Side-chain swaps in an antibody Fv against a bacterial alpha-1,6-glucosidase domain-containing protein

The target sequence, possibly a single domain of this protein, was: NANIKPAPADIAYARDTFRDLLAIRSSSTLFRLRTAEDIKQRLRFFNTGPSQVPTVIAAHIDGKGYAGARFKSITYLINVDKVAQRITVDEEKGRNYQLHPVHTRMTAGDKRVASEAKYDKTTGTYVIPARSAVVFVEN

The starting Fv was: VH: QVQLKESGPGLVAPSQSLSITCTVSGFSLSDVYVSWIRQPPGKGLEWLGVIFLSGYAMYNSAFLSRLSISKDNSKSQVFLKMNSLQTDDTAIYYCVRFEDDRHDVWGAGTTVTVSS VL: DVLMTQTPLSLPVSLGDQASISCRSSQSLEDFEGINYLEWYLQKPGQSPQLLIYKASNRASGVPDRFSGSGSGTDFTLKINRVEAEDLGLYYCFQSIQPPLTFGGGTKLEIK

Predicted complex (target, then binder):
């Protein structure tokens, strides 16, 4: 049925977005923490209590002193909702974040991230486009 | 044969708008990106922007307020519109296929002169 | 914005000479997989630019093997082993990873 067959642009989008996630994973050993102790010390999930936005996963990974990290820290957010989501995390105030470089490349699969994803350091607020995965990094 | 051909107005008065059409053949616009690049007389090359597969466009920030790029896949055409032209916008304007992370095929260019 | 600096601005040569053109970027052009998004173009008199080298060292289709590219990060070089008359013109380096995409200022290869 032509109405459910993906268009060539949809196939390219899925392929390129997956390639981007693989490139982000390979950019830092923080996405491959080696031990349970590393995970306990470095990985912190947000948006987990009764007030959570149920369609958003948000996590911080501390990279200080970790071999191959390449970043001081990372916060990643995954929004599975069909609308953009806003998440405020008080403990994320004051970070010197920028988008992961993969998101801003000409070859980025999800072109919306560079223009629509936001982090406000004053409030600790993130804006994440619909159906997207976004990675912020501090060098 | 892969080809891009620009068609523009030639001469434009200052403060007016520029419209250039790029007609492509030998490939599908739904499969590639297209950049617009210009070259002022006796000067180097300047990237203006790119249009992606989905029709989303990205612009050089220097032109963001007055530049628009769009396309029509069914007509095999890409469009450049630039408002508020000044004499230093005089240049050869190229449309260029961007595929596999490179500008591999260039149009021949169309000369636009901005003068009274 | 990524600034691309080419040297020299003019390179006079005799036919048969080796020519070398330098391009330096203000930021690394290397991604986390080690790919360098640096291109070289030749613009012959009266023509559109044509792609010579992509990803720092790969020759585009139809480009003679006397052209070679090298370098990584912020420092790149284009070499022409035995310059021929058809090689004369303007050479540009170009970065294709960080919008806005930017060209070097150009190097004119000309007969001395």
């Amino acid at each position: 049925n032509a109405n459910i067959k993906p268009a060539p642009a949809d196939i390219a989008y899925a392929r390129d977005t997956f390639r981007d996630l693989l490139a982000i994973r390979s950019s830092s050993t923080l996405f491959r923490l080696r031990t349970a102790e590393d995970i306990k010390q470095r990985l912190r999930f947000f948006n987990t209590g009764p007030s959570q936005v149920p369609t958003v996963i948000a996590a911080h990974i501390d990279g200080k002193g970790y071999a191959g990290a390449r970043f001081k820290s990372i916060t990643y957010l995954i929004n599975v909702d069909k609308v953009a989501q806003r998440i405020t995390v008080d403990e994320e105030k004051g970070r010197n974040y920028q988008l992961h470089p993969v998101h801003t490349r000409m070859t980025a699969g999800d072109k919306r991230v560079a223009s629509e994803a936001k982090y406000d350091k004053t409030t600790g607020t993130y804006v994440i486009p619909a159906r997207s995965a976004v990675v912020f990094v501090e060098n | 044969q892969v080809q891009l051909k620009e068609s523009g107005p030639g001469l434009v008065a200052p403060s007016q708008s520029l419209s250039i059409t790029c007609t492509v053949s030998g490939f599908s616009l739904s499969d590639v990106y297209v950049s617009w690049i210009r070259q002022p007389p006796g000067k180097g090359l300047e990237w203006l922007g790119v249009i992606f597969l989905s029709g989303y466009a990205m612009y050089n920030s220097a032109f963001l307020s007055r530049l628009s790029i769009s396309k029509d896949n069914s007509k095999s055409q890409v469009f450049l519109k630039m408002n508020s032209l000044q004499t230093d916008d005089t240049a050869i304007y190229y449309c260029v296929r961007f595929e596999d992370d490179r500008h591999d095929v260039w149009g021949a260019g169309t000369t636009v002169t901005v003068s009274s | 914005d990524v600034l691309m600096t080419q040297t020299p601005l003019s390179l006079p040569v005799s036919l048969g000479d080796q020519a070398s053109i330098s391009c330096r970027s203000s930021q690394s052009l290397e991604d986390f997989e080690g790919i360098n998004y640096l291109e070289w173009y030749l613009q012959k008199p009266g023509q559109s630019p044509q792609l010579l080298i992509y990803k720092a060292s790969n020759r585009a289709s139809g480009v003679p093997d006397r052209f070679s590219g090298s370098g990584s990060g912020t420092d790149f070089t284009l070499k022409i082993n035995r310059v021929e008359a058809e090689d004369l013109g303007l050479y540009y380096c170009f970065q294709s990873i960080q919008p806005p995409l930017t060209f070097g200022g150009g190097t004119k290869l000309e007969i001395k």

The site on the target comprised the helical residues A23, P101, T104, K111, R112, A114 and S115, and the loop residues R105, M106 and T107. Binder residues are labelled heavy or light and numbered sequentially along each chain, without an antibody numbering scheme. All structures and binding effects described here were computed, and none was measured. Each candidate was built on the baseline, the best design up to that point, and compared with it.

The first candidate was heavy Y33->F + light L101->M. The starting Fv could not be placed reliably on the target, so neither old residue had assignable contacts. The predicted effect was negative, and both swaps were dropped. Removing a hydroxyl and exchanging a branched side chain for a flexible one still gave no reliable pose, leaving the decline unexplained.

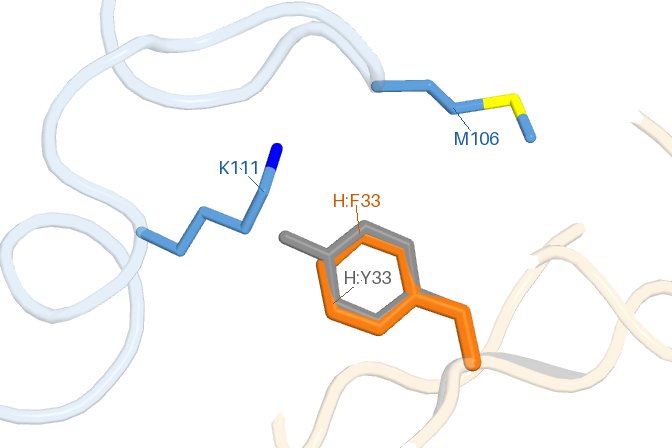
Heavy Y33->F near target M106 and K111, with the old binder laid onto the new pose and the old side chain gray, the new one orange and target residues blue. Only one of the repeated predictions is pictured each time, with dashes for its possible hydrogen bonds; the description keeps to bonds found in a majority of the models.

Heavy S54->K + heavy F98->Y was made on the same unplaced Fv. Predicted affinity increased, and the candidate became the baseline. Heavy Y98, in CDR-H3, lay against target M106, while heavy K54, in CDR-H2, made no persistent contact. Aromatic rings suit the polarizable side chain of methionine, but phenylalanine also has such a ring, and the gain could not be assigned to either swap alone.

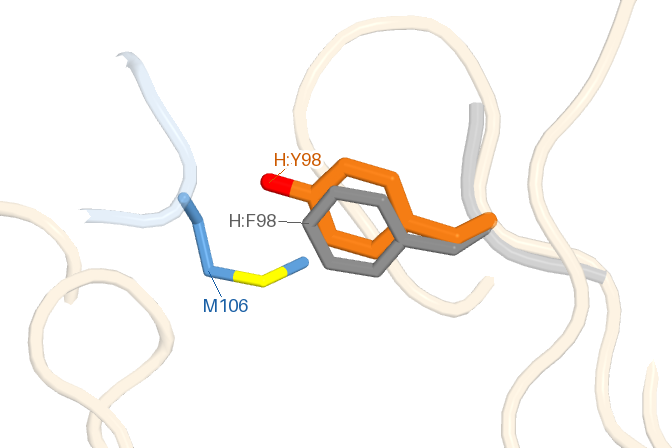
Heavy F98->Y beside target M106, with the old binder laid onto the new pose.

Heavy Y56->I replaced a CDR-H2 tyrosine that rested against target R112. The modelled interface improved, and the swap was kept. Isoleucine touched both target K111 and R112. Lysine and arginine carry their charges on long hydrocarbon stems, and a branched aliphatic side chain probably fitted against this pair better than the flat ring had.

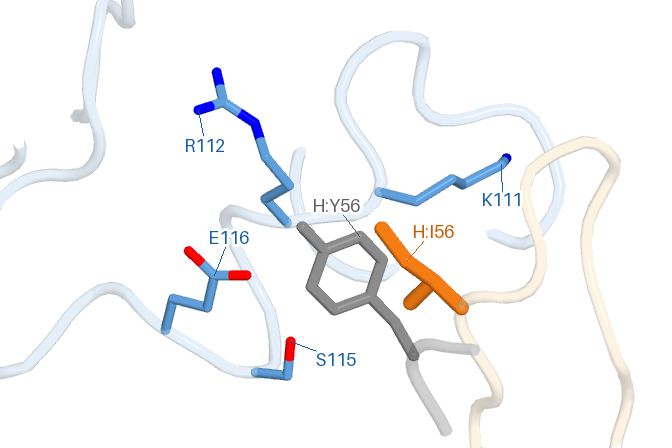
Heavy Y56->I with target K111, R112, S115 and E116.

Heavy I56->V then took one carbon from the side chain spanning target K111 and R112. This candidate was predicted to bind more weakly, so isoleucine stayed. Valine retained only target K111. Since tyrosine and valine had each engaged just one of the two target residues, the advantage of isoleucine seemed to lie in reaching both.

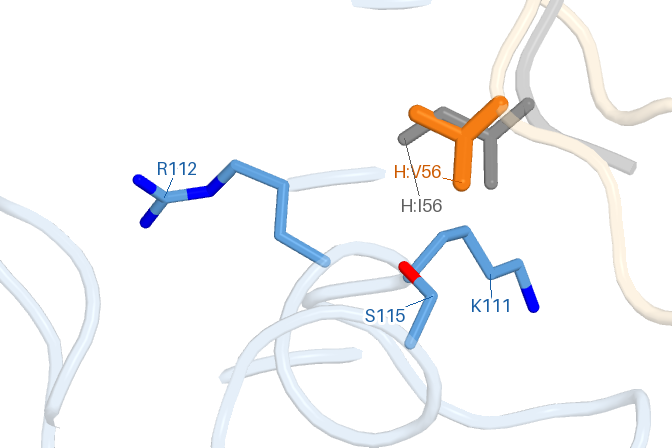
Heavy I56->V with target K111, R112 and S115.

Heavy V50->G + heavy L53->P altered two CDR-H2 residues, of which the valine touched target M106 and the leucine had no stable partner. Predicted affinity decreased sharply, and the baseline stood. The candidate had no dependable pose. Glycine removed a nonpolar side chain from beside the methionine, and proline may have distorted the loop by restricting its backbone, so either swap could have been responsible.

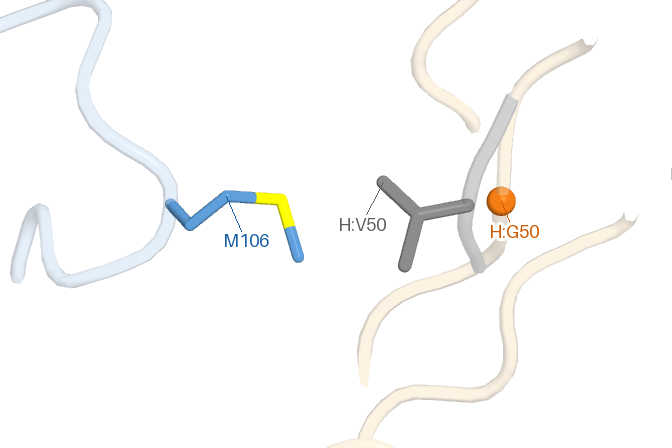
Heavy V50->G near target M106, with the variant laid onto the earlier design's pose.

In the same loop, heavy F52->P replaced a ring that lay against target K111. The predicted effect was strongly negative, and phenylalanine was retained. The Fv could no longer be positioned with confidence. Proline offers much less packing surface and lacks a backbone amide hydrogen, so the cost may have come from the missing ring, an altered loop shape or both.

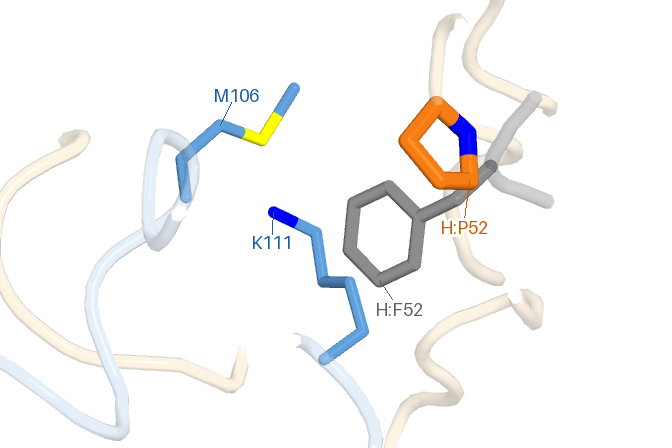
Heavy F52->P with target M106 and K111.

Light I97->L changed a CDR-L3 residue that only grazed target R105. The candidate was predicted to bind more tightly and became the baseline. Leucine settled against target R105, and the pose shifted. Light F32 left target S27 and H100 for target R19, L22 and A23, while a salt bridge that heavy K54 had by then formed with target D10 disappeared. Moving the side-chain branch one carbon outward apparently let the Fv seat differently, with consequences well beyond the swapped residue.

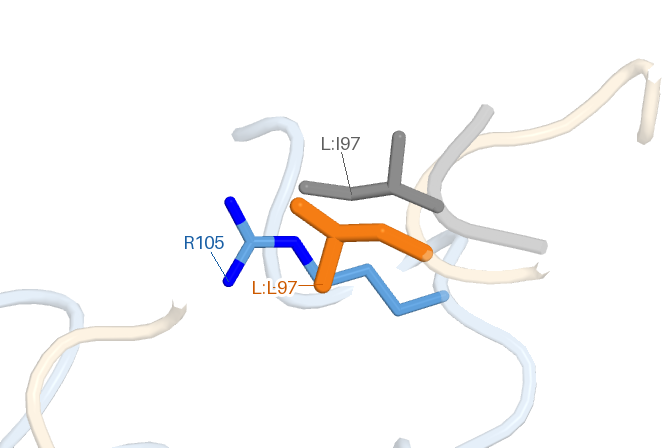
Light I97->L beside target R105.

Light F32->W + light L97->I enlarged a CDR-L1 ring that touched target R19, L22, A23 and S26, and replaced the leucine lying against target R105. The modelled interface deteriorated, and neither swap was kept. Tryptophan did not retain target S26, although isoleucine contacted target R105 and made a backbone hydrogen bond with target M106. Elsewhere, light E33 parted from target R19, and light Q98 lost a hydrogen bond to target R105. Reversing the preceding swap might alone have explained the decline, so the part played by tryptophan remained uncertain.

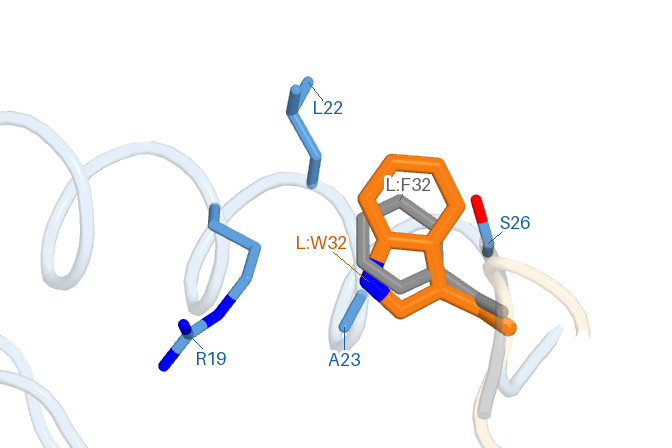
Light F32->W with target R19, L22, A23 and S26.

Light S96->T + light P99->I concerned CDR-L3, where the serine brushed target M106 and the proline rested on target T104. Predicted affinity increased, and both swaps were carried forward. Threonine remained marginal, whereas light I99 touched target T104 and M106 and formed a backbone-to-backbone hydrogen bond with target T104. Unlike proline, isoleucine has an amide hydrogen to donate, a plausible source of the gain, although this swap was not tested alone. Meanwhile heavy Y33 traded its packing and hydrogen bond with target K111 for contact with target M106, and heavy M58 reached target K111 and A114.

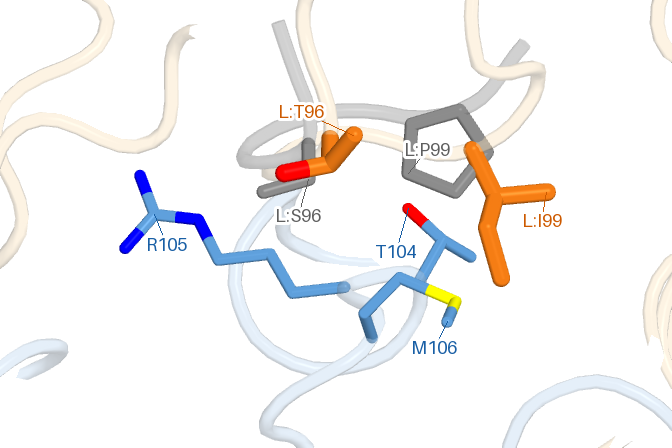
Light S96->T + light P99->I with target T104, R105 and M106.

Heavy Y33->I + heavy F52->L + heavy Y98->N replaced three aromatic residues that all touched target M106, with heavy F52 also touching target K111. The candidate was predicted to bind far more weakly and was set aside. No trustworthy pose emerged. The smaller side chains probably dismantled the enclosure around the methionine, though their separate contributions could not be resolved.

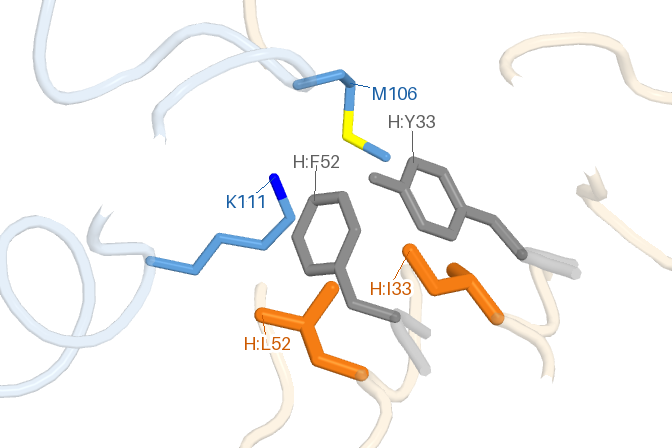
Heavy Y33->I + heavy F52->L with target M106 and K111.

Heavy E99->L removed a negative charge from a CDR-H3 position with no lasting target contact. Predicted affinity was essentially unchanged, and the baseline kept its glutamate. Leucine found no partner either, which suggested that this side chain lay outside the working interface.

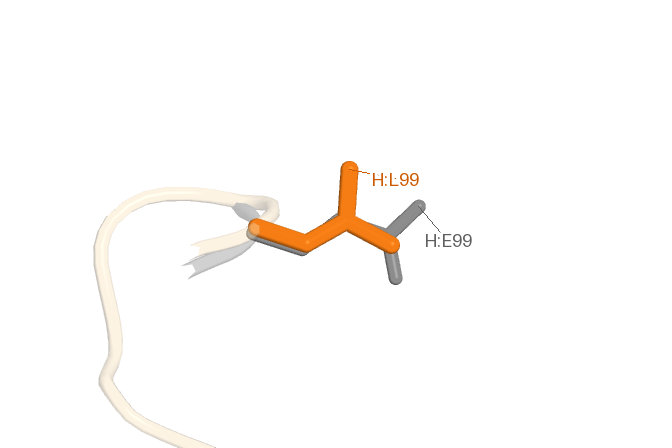
Heavy E99->L, with no target residue near enough to be drawn.

Heavy F52->L + light F32->V exchanged two rings for aliphatic groups. The heavy-chain ring had touched target M106 and K111, and the light-chain ring target L22 and A23. The modelled interface deteriorated greatly, and the candidate was discarded. Heavy L52 kept only target K111, while light V32 lay against target R19 and A23. Heavy Y33 moved from target M106 to K111, and heavy I56 and heavy M58 both lost target K111, the latter gaining target T104. Poorer packing around target M106 and K111 was a likely cause, consistent with the other candidates lacking heavy F52, but the light-chain swap may also have contributed.

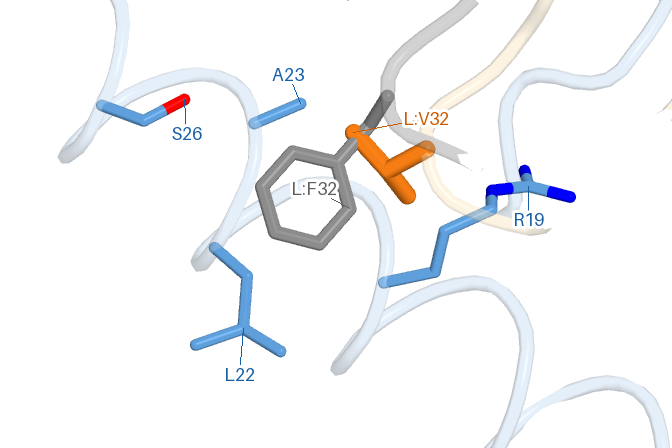
Light F32->V with target R19, L22, A23 and S26.

Heavy V34->I + heavy M58->V + light F32->E involved three loops. Heavy V34 had no regular contact, heavy M58 touched target K111 and A114, and light F32 touched target L22 and A23. The predicted effect was positive, and all three swaps entered the baseline. Heavy I34 stayed out of steady contact, and heavy V58 kept target A114. Light E32 retained target A23 and formed a salt bridge with target R105, which gained packing from light I99 but lost a hydrogen bond from light Q98. Pairing a carboxylate with the arginine was an attractive explanation, though the three swaps shared the credit.

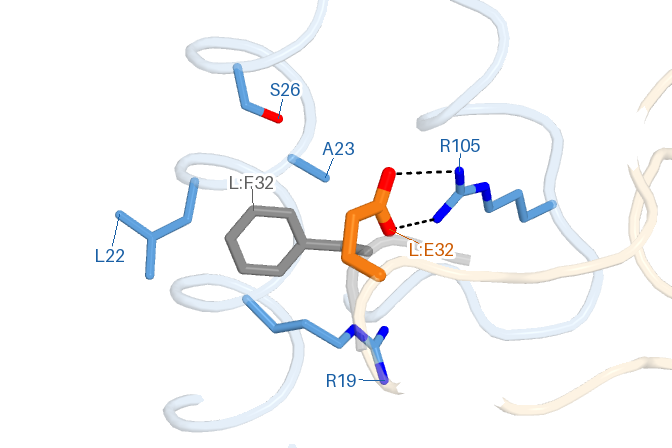
Light F32->E with target R19, L22, A23, S26 and R105.

Heavy V58->L + light E32->W + light Q98->D replaced the valine on target A114 and the glutamate engaging target A23 and R105. It also replaced a glutamine that rested on target P101 and hydrogen-bonded to the backbones of target P101 and T104 and to the latter's side chain. Predicted affinity decreased steeply, and the baseline was retained. Heavy L58 touched target A114 and S115, light W32 covered target R19, L22 and A23, and light D98 took over the salt bridge to target R105. Heavy Y33 gained target K111, while light I99 lost target R105. The new contacts probably did not repay the loss of the glutamine's hydrogen bonds, although no swap was isolated.

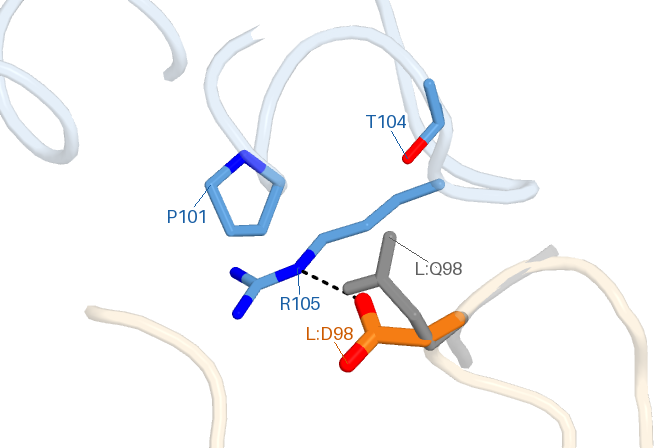
Light Q98->D with target P101, T104 and R105.

The best design overall carried heavy V34->I + S54->K + Y56->I + M58->V + F98->Y and light F32->E + S96->T + I97->L + P99->I. It had a confidently modelled interface and was predicted to bind far more tightly than the starting Fv.

Its sequence was: VH: QVQLKESGPGLVAPSQSLSITCTVSGFSLSDVYISWIRQPPGKGLEWLGVIFLKGIAVYNSAFLSRLSISKDNSKSQVFLKMNSLQTDDTAIYYCVRYEDDRHDVWGAGTTVTVSS VL: DVLMTQTPLSLPVSLGDQASISCRSSQSLEDEEGINYLEWYLQKPGQSPQLLIYKASNRASGVPDRFSGSGSGTDFTLKINRVEAEDLGLYYCFQTLQIPLTFGGGTKLEIK

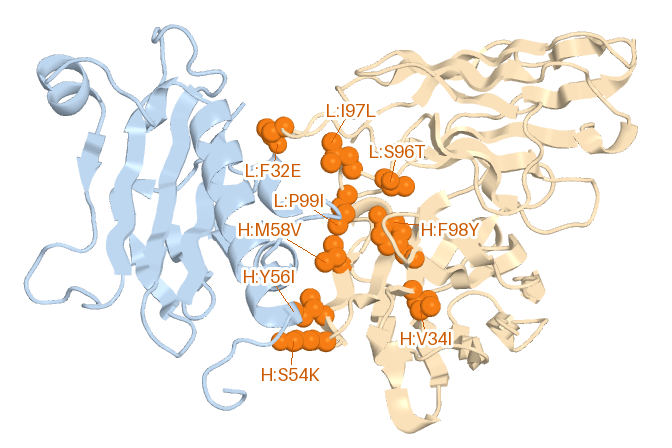
The whole final complex, with the target pale blue, the binder pale orange and the side chains that differ from the start as orange spheres.

Taken together, the predictions favored nonpolar and aromatic side chains around target M106, supplied by heavy V50, heavy Y98 and light L101, with light Y37 on the adjacent target T107. Along the neighboring helix they favored packing even against charged residues: a phenylalanine at heavy 52 for target K111 and an isoleucine at heavy 56 spanning target K111 and R112, with a valine at heavy 58 sufficing for target A114. On the light chain, they favored leucine at 97 and glutamate at 32 for the stem and charge of target R105, glutamine at 98 for hydrogen bonds to target P101 and T104, and isoleucine at 99, whose backbone paired with the target's, as did that of light L97.

The predictions disfavored proline at heavy 52 and a shorter or aromatic residue at heavy 56. Less certainly, because the swaps came in groups, they argued against glycine or proline elsewhere in CDR-H2, stripping the rings around target M106, tryptophan at light 32, and trading the hydrogen bonds of light Q98 for a salt bridge.